# Side-chain replacements in a minibinder against dihydroneopterin triphosphate diphosphatase

The target was dihydroneopterin triphosphate diphosphatase from Gammaproteobacteria.

Target sequence: MRHRQPVSVLVLVYATCGNVLLLKRHKPFAFWQSVTGSLEADEDHENAARRELVEETGLTTEGELYFSGNRRVFDIDPRWRHRYAPSVTQNTEFEWRYRLDRSLAVQIDSREHLGYCWMPLAQAIDTAWSWTNKDALRDLRVEV

Starting minibinder sequence: NLEELALQFYQYMPSVYRERLAEIYERVGDLEEAARRVAKELGAEEEEDLEDFVSSAALGYRVWKRRQ

Co-folded model of the target and the binder:
Amino acid sequence: MRHRQPVSVLVLVYATCGNVLLLKRHKPFAFWQSVTGSLEADEDHENAARRELVEETGLTTEGELYFSGNRRVFDIDPRWRHRYAPSVTQNTEFEWRYRLDRSLAVQIDSREHLGYCWMPLAQAIDTAWSWTNKDALRDLRVEV
Amino acid sequence: NLEELALQFYQYMPSVYRERLAEIYERVGDLEEAARRVAKELGAEEEEDLEDFVSSAALGYRVWKRRQ
């Protein structure tokens, strides 16, 4: 049995017009998030960012994927700690961005997400639930 | 620790759902029932998911309110 890696990526997909992409997750309840996922074993966070982007949106060569230089550490929800090795209590999340010239239709993974929405960056900051997602979107607004 | 995690859950909840929680709570007078209704509106189906949402949202709201 393999444990979930305590390292993940967050990929902020945005268009230069000022819209960002959020995906609507269906479990455990419906909430909006950016592209996100844990690293696989022996995977670096650049490869994970590309893989999660493709898996969750189908986007490959339409835009530019780049590392922001930001990372954040957060406590793993006690309800999910059993998915990690026993001593692991925190996750490190690397912030990546995917820049597009315009909002595009995407191909969601319907096993994970109910849909997607392009919305103005300011609206996305309120709409995304996790503090790291909100914080990353705030950083994007300041830097672009 | 538990209070801080619940506070984060509540404070980072999108504003429309924080407002919805307060609205229902004012009407029905039962915070756990209000939180359960919000979780159902968000599509939580499993009882464990409903209970987890309710405990986080209700405790978070109480902590937030106490600190106002």

All structures and binding changes described here came from a computational model judging predicted interfaces, and none was measured.

Trial 1. The replacements L5Q and F9W were made in the first helix of the starting binder, which served as the initial reference. The variant was predicted to bind much more weakly. In the reference, L5 lay against target P78, while F9 touched target F29 and W129 and hydrogen-bonded to W129 through its backbone. The variant could not be placed reliably on the target, so its contacts were unknown. A polar glutamine may have suited the proline ring poorly, or tryptophan may have been too large for the space that F9 filled.

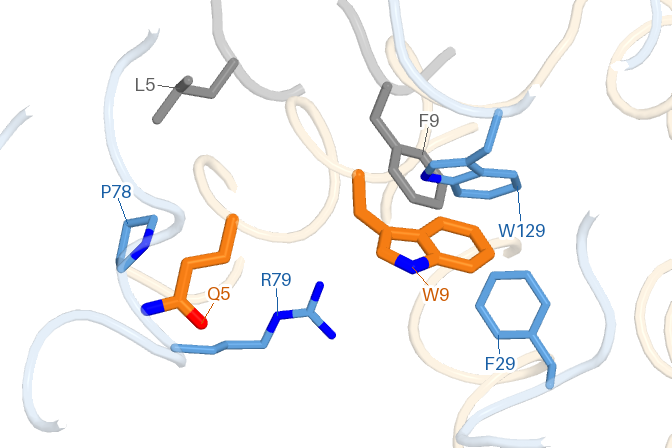
Binder replacements L5Q and F9W are shown near target F29, P78, R79 and W129, with old side chains in gray, new ones in orange and target residues in blue. In every panel, a dashed line is a polar contact in that particular model; the discussion ignores those that don't recur across predictions.

Trial 2. With Y12S and F53R, the binder was predicted to bind far more weakly than the reference. Y12, in the first helix, had rested against target W129, W131 and K134, and F53, in the fourth, against target F29 and W129. No dependable model of the new complex emerged. Both replacements took an aromatic ring away from a largely aromatic surface, a plausible cause of the loss, although their separate effects could not be told apart.

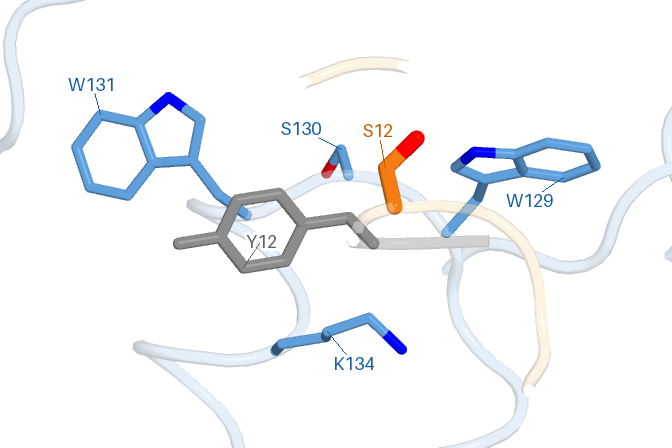
Y12S is shown with target W129, S130, W131 and K134, with the variant overlaid on the reference's pose.

Trial 3. The single replacement M13F led to much weaker predicted binding. M13 sat in the loop after the binder's first helix and leaned on target W129. With phenylalanine there, the binder's position became uncertain. Methionine is slender and can bend around a neighboring ring, so a rigid phenyl group probably fitted less well, even though it too is hydrophobic.

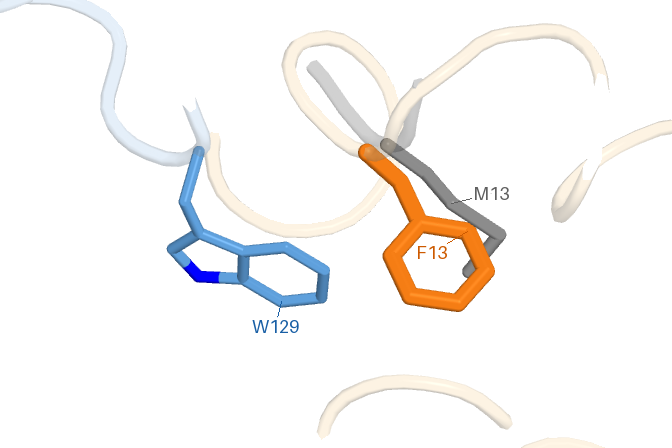
M13F is shown beside target W129.

Trial 4. S15D changed the start of the binder's second helix, and the variant was expected to bind far more weakly. S15 had hydrogen-bonded to target D126 through both its backbone and its side chain. The prediction gave no trustworthy arrangement for the variant, but the chemistry suggested a reason: aspartate removed a hydroxyl that could donate a hydrogen bond and put a negative charge next to another.

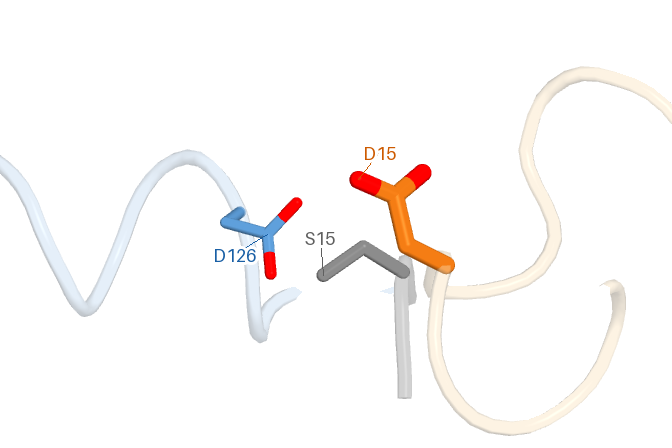
S15D is shown beside target D126.

Trial 5. A binder carrying D52E in its fourth helix was predicted to bind more weakly than the reference. D52 had lain against target R79 and formed a salt bridge with it. E52 lacked that bridge, instead touching target R79 and W80 and hydrogen-bonding to R79 through its backbone. Elsewhere, binder Y12 lost contact with target W129. Since the charge was unchanged, the longer side chain may have nudged the binder into a less favorable position.

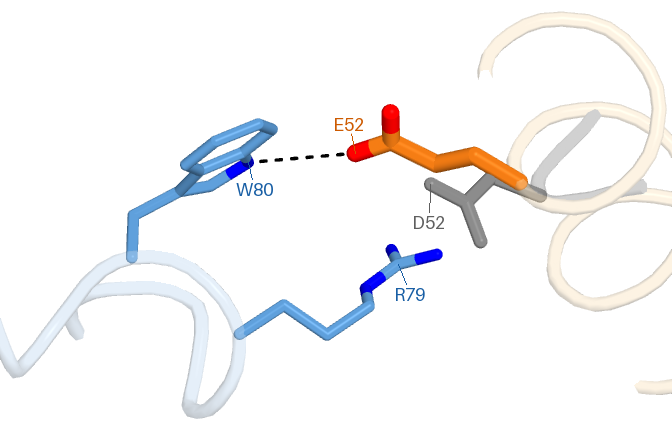
D52E is shown with target R79 and W80.

Trial 6. Y12T was combined with L42M, in the binder's third helix, and weaker binding was predicted. T12 still touched target W129 and W131, kept its backbone hydrogen bond to target K134 and added hydrogen bonds to W129, but it no longer packed against K134. Binder Q8 gained contact with W131. M42 behaved like the leucine, lying against target F29 and W129 and bonding backbone to backbone with target A30. The contacts did not clearly explain the decline, but extra hydrogen bonds were evidently no guarantee of improvement.

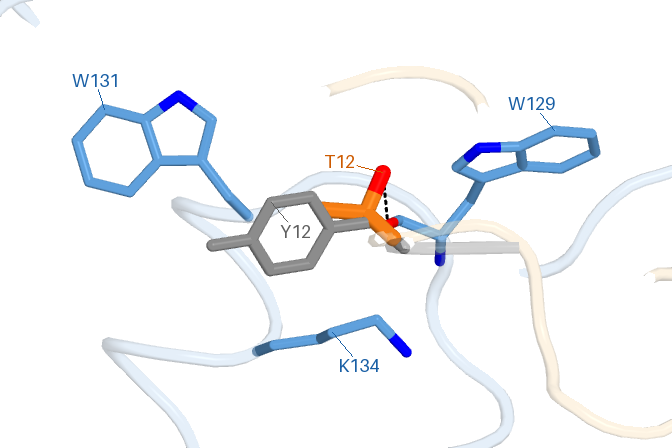
Y12T is shown with target W129, W131 and K134.

Trial 7. The pair Y12R and F53V was predicted to make the binder bind much more weakly. In the reference, both original rings met target W129, with Y12 also reaching target W131 and K134 and F53 reaching target F29. The variant's placement was too doubtful to read contacts from. Arginine may have been repelled by the positive K134, and valine, though nonpolar, may have been too short to stand in for phenylalanine.

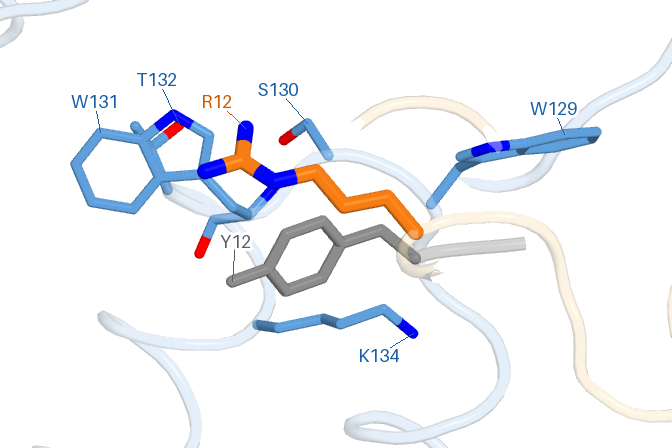
Y12R is shown with target W129, S130, W131, T132 and K134, with the variant superimposed on the reference's pose.

Trial 8. On its own, L42A gave a design predicted to bind far more weakly. Binder L42 had nestled against target F29 and W129 while its backbone bonded to that of target A30. No convincing complex was found for the alanine variant. Alanine could in principle make the same backbone bond, so the likelier problem was the missing hydrophobic bulk. That reading agreed with trial 6, where the larger methionine preserved these contacts.

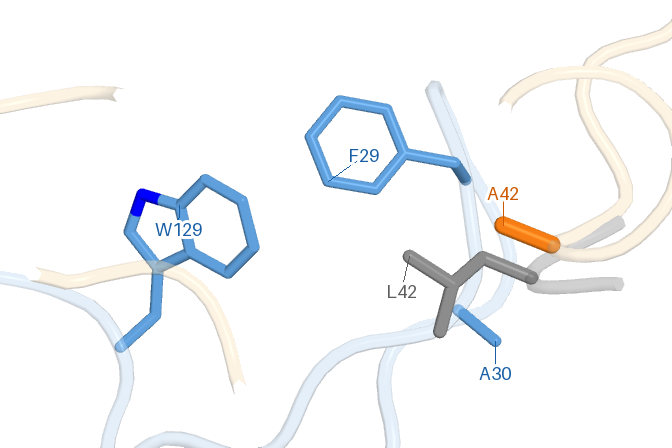
L42A is shown with target F29, A30 and W129.

Trial 9. Y12W and D49W put tryptophans into the binder's first and fourth helices, and predicted binding weakened sharply. Y12 had fitted against target W129, W131 and K134, and D49 against target P28. Where the tryptophans would sit could not be established. Either may have crowded its site, since a larger ring adds useful surface only when there is room for it.

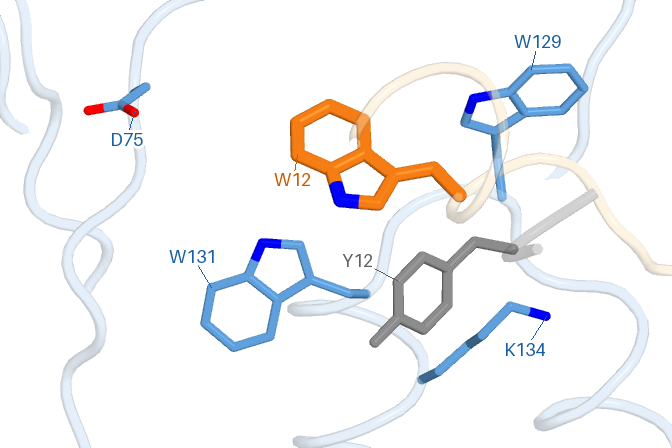
Y12W is shown with target D75, W129, W131 and K134.

Trial 10. D52A and V63A, both in the binder's fourth helix, produced a variant predicted to bind more tightly, and it became the reference. A52 gave up the aspartate's packing and salt bridge with target R79 and made a backbone hydrogen bond to that residue instead. Position 63 had no lasting contact with the target before or after. The salt bridge therefore appeared dispensable, perhaps because exposed charge pairs must compete with water. Neither replacement was tested alone, so the gain belonged to the pair.

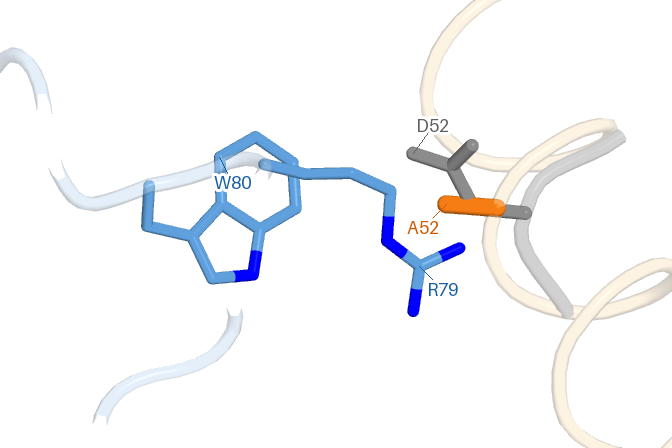
D52A is shown with target R79 and W80.

Trial 11. M13I was added to the new reference, and the result was predicted to bind much more weakly. Binder M13 had still been lying against target W129, whereas the isoleucine variant had no well-defined position on the target. Isoleucine branches close to the backbone and has a shorter reach. Together with M13F, this suggested that the site needed methionine's flexible, unbranched shape as well as its hydrophobicity.

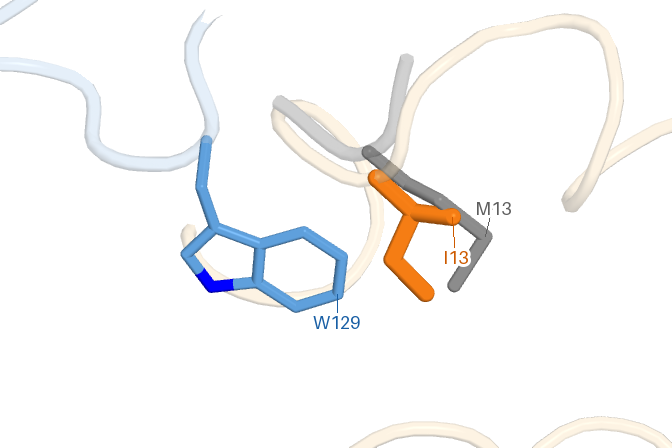
M13I is shown beside target W129.

Trial 12. For L5S together with M13L, the prediction was far weaker binding. In the reference, binder L5 touched target D75, D77 and P78, and M13 touched target W129. The new interface could not be modelled with confidence. Serine would cover less of the target loop, and leucine would again put a branched side chain at position 13. Either change, or both, could have caused the loss.

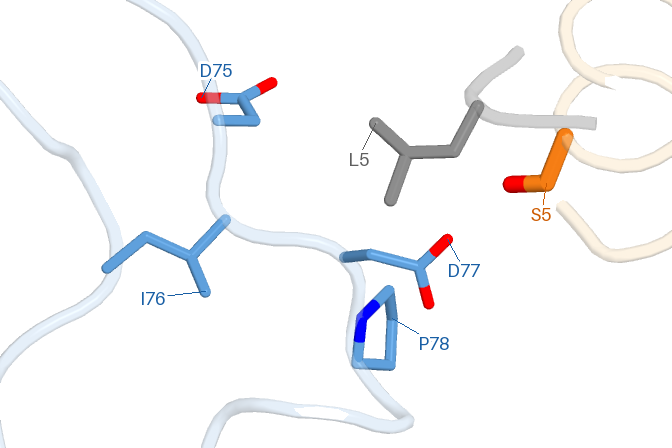
L5S is shown with target D75, I76, D77 and P78.

Trial 13. F9Y and P14I yielded a binder expected to bind much more weakly than the reference. F9 had lain against target F29 and W129, and P14, in the binder's loop, against target T127 and W129. No reliable bound structure was available for comparison. The added tyrosine hydroxyl may have been unwelcome among the rings, or the loop may have depended on proline to restrict its backbone.

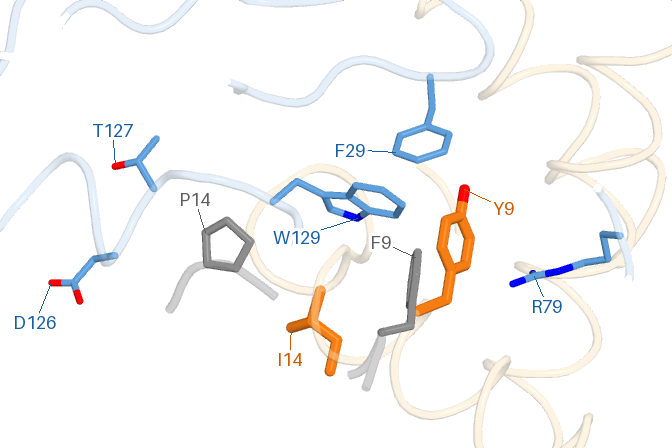
F9Y and P14I are shown with target F29, R79, D126, T127 and W129.

Trial 14. V16E and L21F altered the binder's second helix. This variant was predicted to bind more tightly and took over as the reference, retaining D52A and V63A. Neither original residue had been in consistent contact with the target. Afterwards, E16 only grazed target D126 and F21 remained out of steady contact, but binder Y17 now rested against target W129. The pair may have adjusted how the helix sat, though their own contacts did not explain the gain.

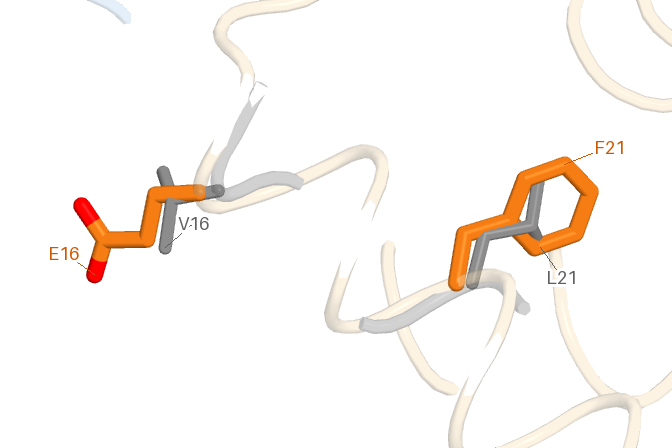
V16E and L21F are shown in the binder, with no target residue near enough to be drawn.

Trial 15. With Y17T, also in the second helix, the binder was predicted to bind much more tightly, and this design became the reference. Threonine kept the contact that tyrosine had made with target W129. The contact changes lay elsewhere: binder L2 now touched target R79 and hydrogen-bonded to it through its backbone, while binder A52 lost its backbone bond to R79 and gained contact with target W80. A smaller side chain beside W129 may have let the whole binder settle more favorably. Because the replacement was made alone, the gain could be credited to it.

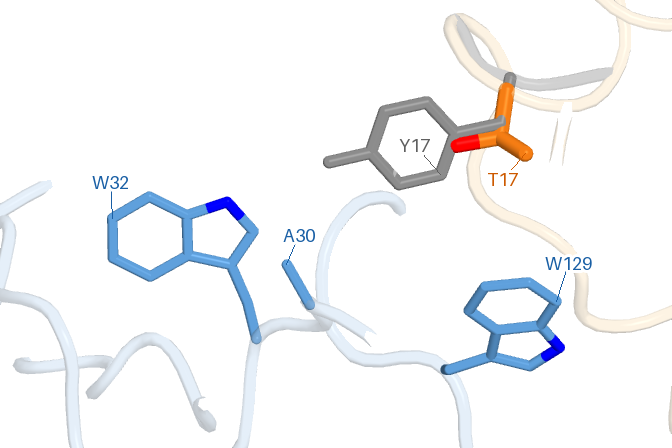
Y17T is shown with target A30, W32 and W129.

Trial 16. P14L, in the binder's loop, was predicted to weaken binding greatly. Proline had touched target T127 and W129, but leucine reached only T127. Binder F9 lost its backbone hydrogen bond to W129, and binder Y12 lost both its contact with W129 and its backbone bond to target K134. New contacts from binder E48 and D49 to target H82, and a salt bridge from D49 to target R83, did not compensate. Proline had probably held the loop and its neighbors in place around W129, an inference that also fitted the P14I variant.

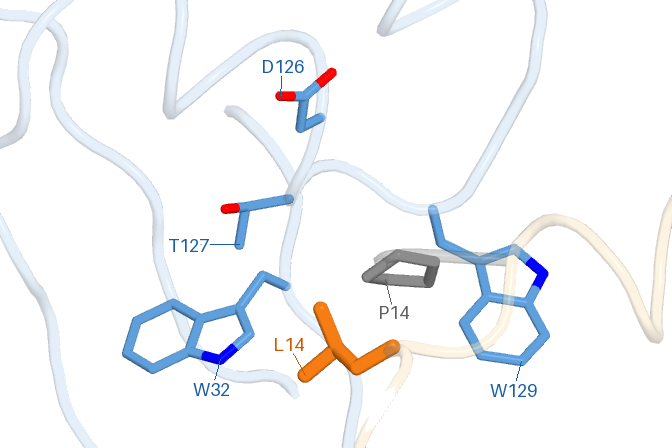
P14L is shown with target W32, D126, T127 and W129.

The best design overall came from trial 15. It carried V16E, Y17T, L21F, D52A and V63A, had a confidently modelled interface and was predicted to bind much more tightly than the starting binder.

Final minibinder sequence: NLEELALQFYQYMPSETRERFAEIYERVGDLEEAARRVAKELGAEEEEDLEAFVSSAALGYRAWKRRQ

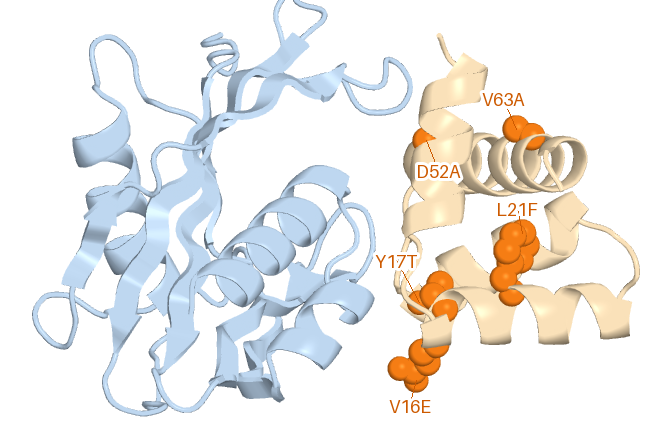
The whole final complex is shown with the target in pale blue, the binder in pale orange and the side chains that differ from the start as orange spheres.

Against this target, the predictions favored a binder that surrounded target W129 and nearby F29 with closely fitting, mostly nonpolar side chains. The binder supplied aromatic rings at F9, Y12 and F53, a flexible methionine at M13, a rigid proline at P14 and a sizeable aliphatic group at L42. The evidence was most direct for M13, P14 and L42, since the aromatic positions were changed only in paired replacements. Beside this cluster, the predictions favored a small hydrogen-bond donor at binder position 15, facing target D126, and compact threonine over tyrosine at position 17.

Along the target loop around P78, R79 and W80, the favored design presented leucines at positions 2 and 5 and a small alanine at 52, with S56 hydrogen-bonding to R79. It needed no salt bridge there. The changes to avoid, as predicted, were a ring or branch at binder position 13, loss of proline at 14, a negative charge at 15, a much smaller side chain at 42 and a longer acidic one at 52. The predicted gains came from keeping the original cluster around W129 intact and changing residues beside it or away from the interface.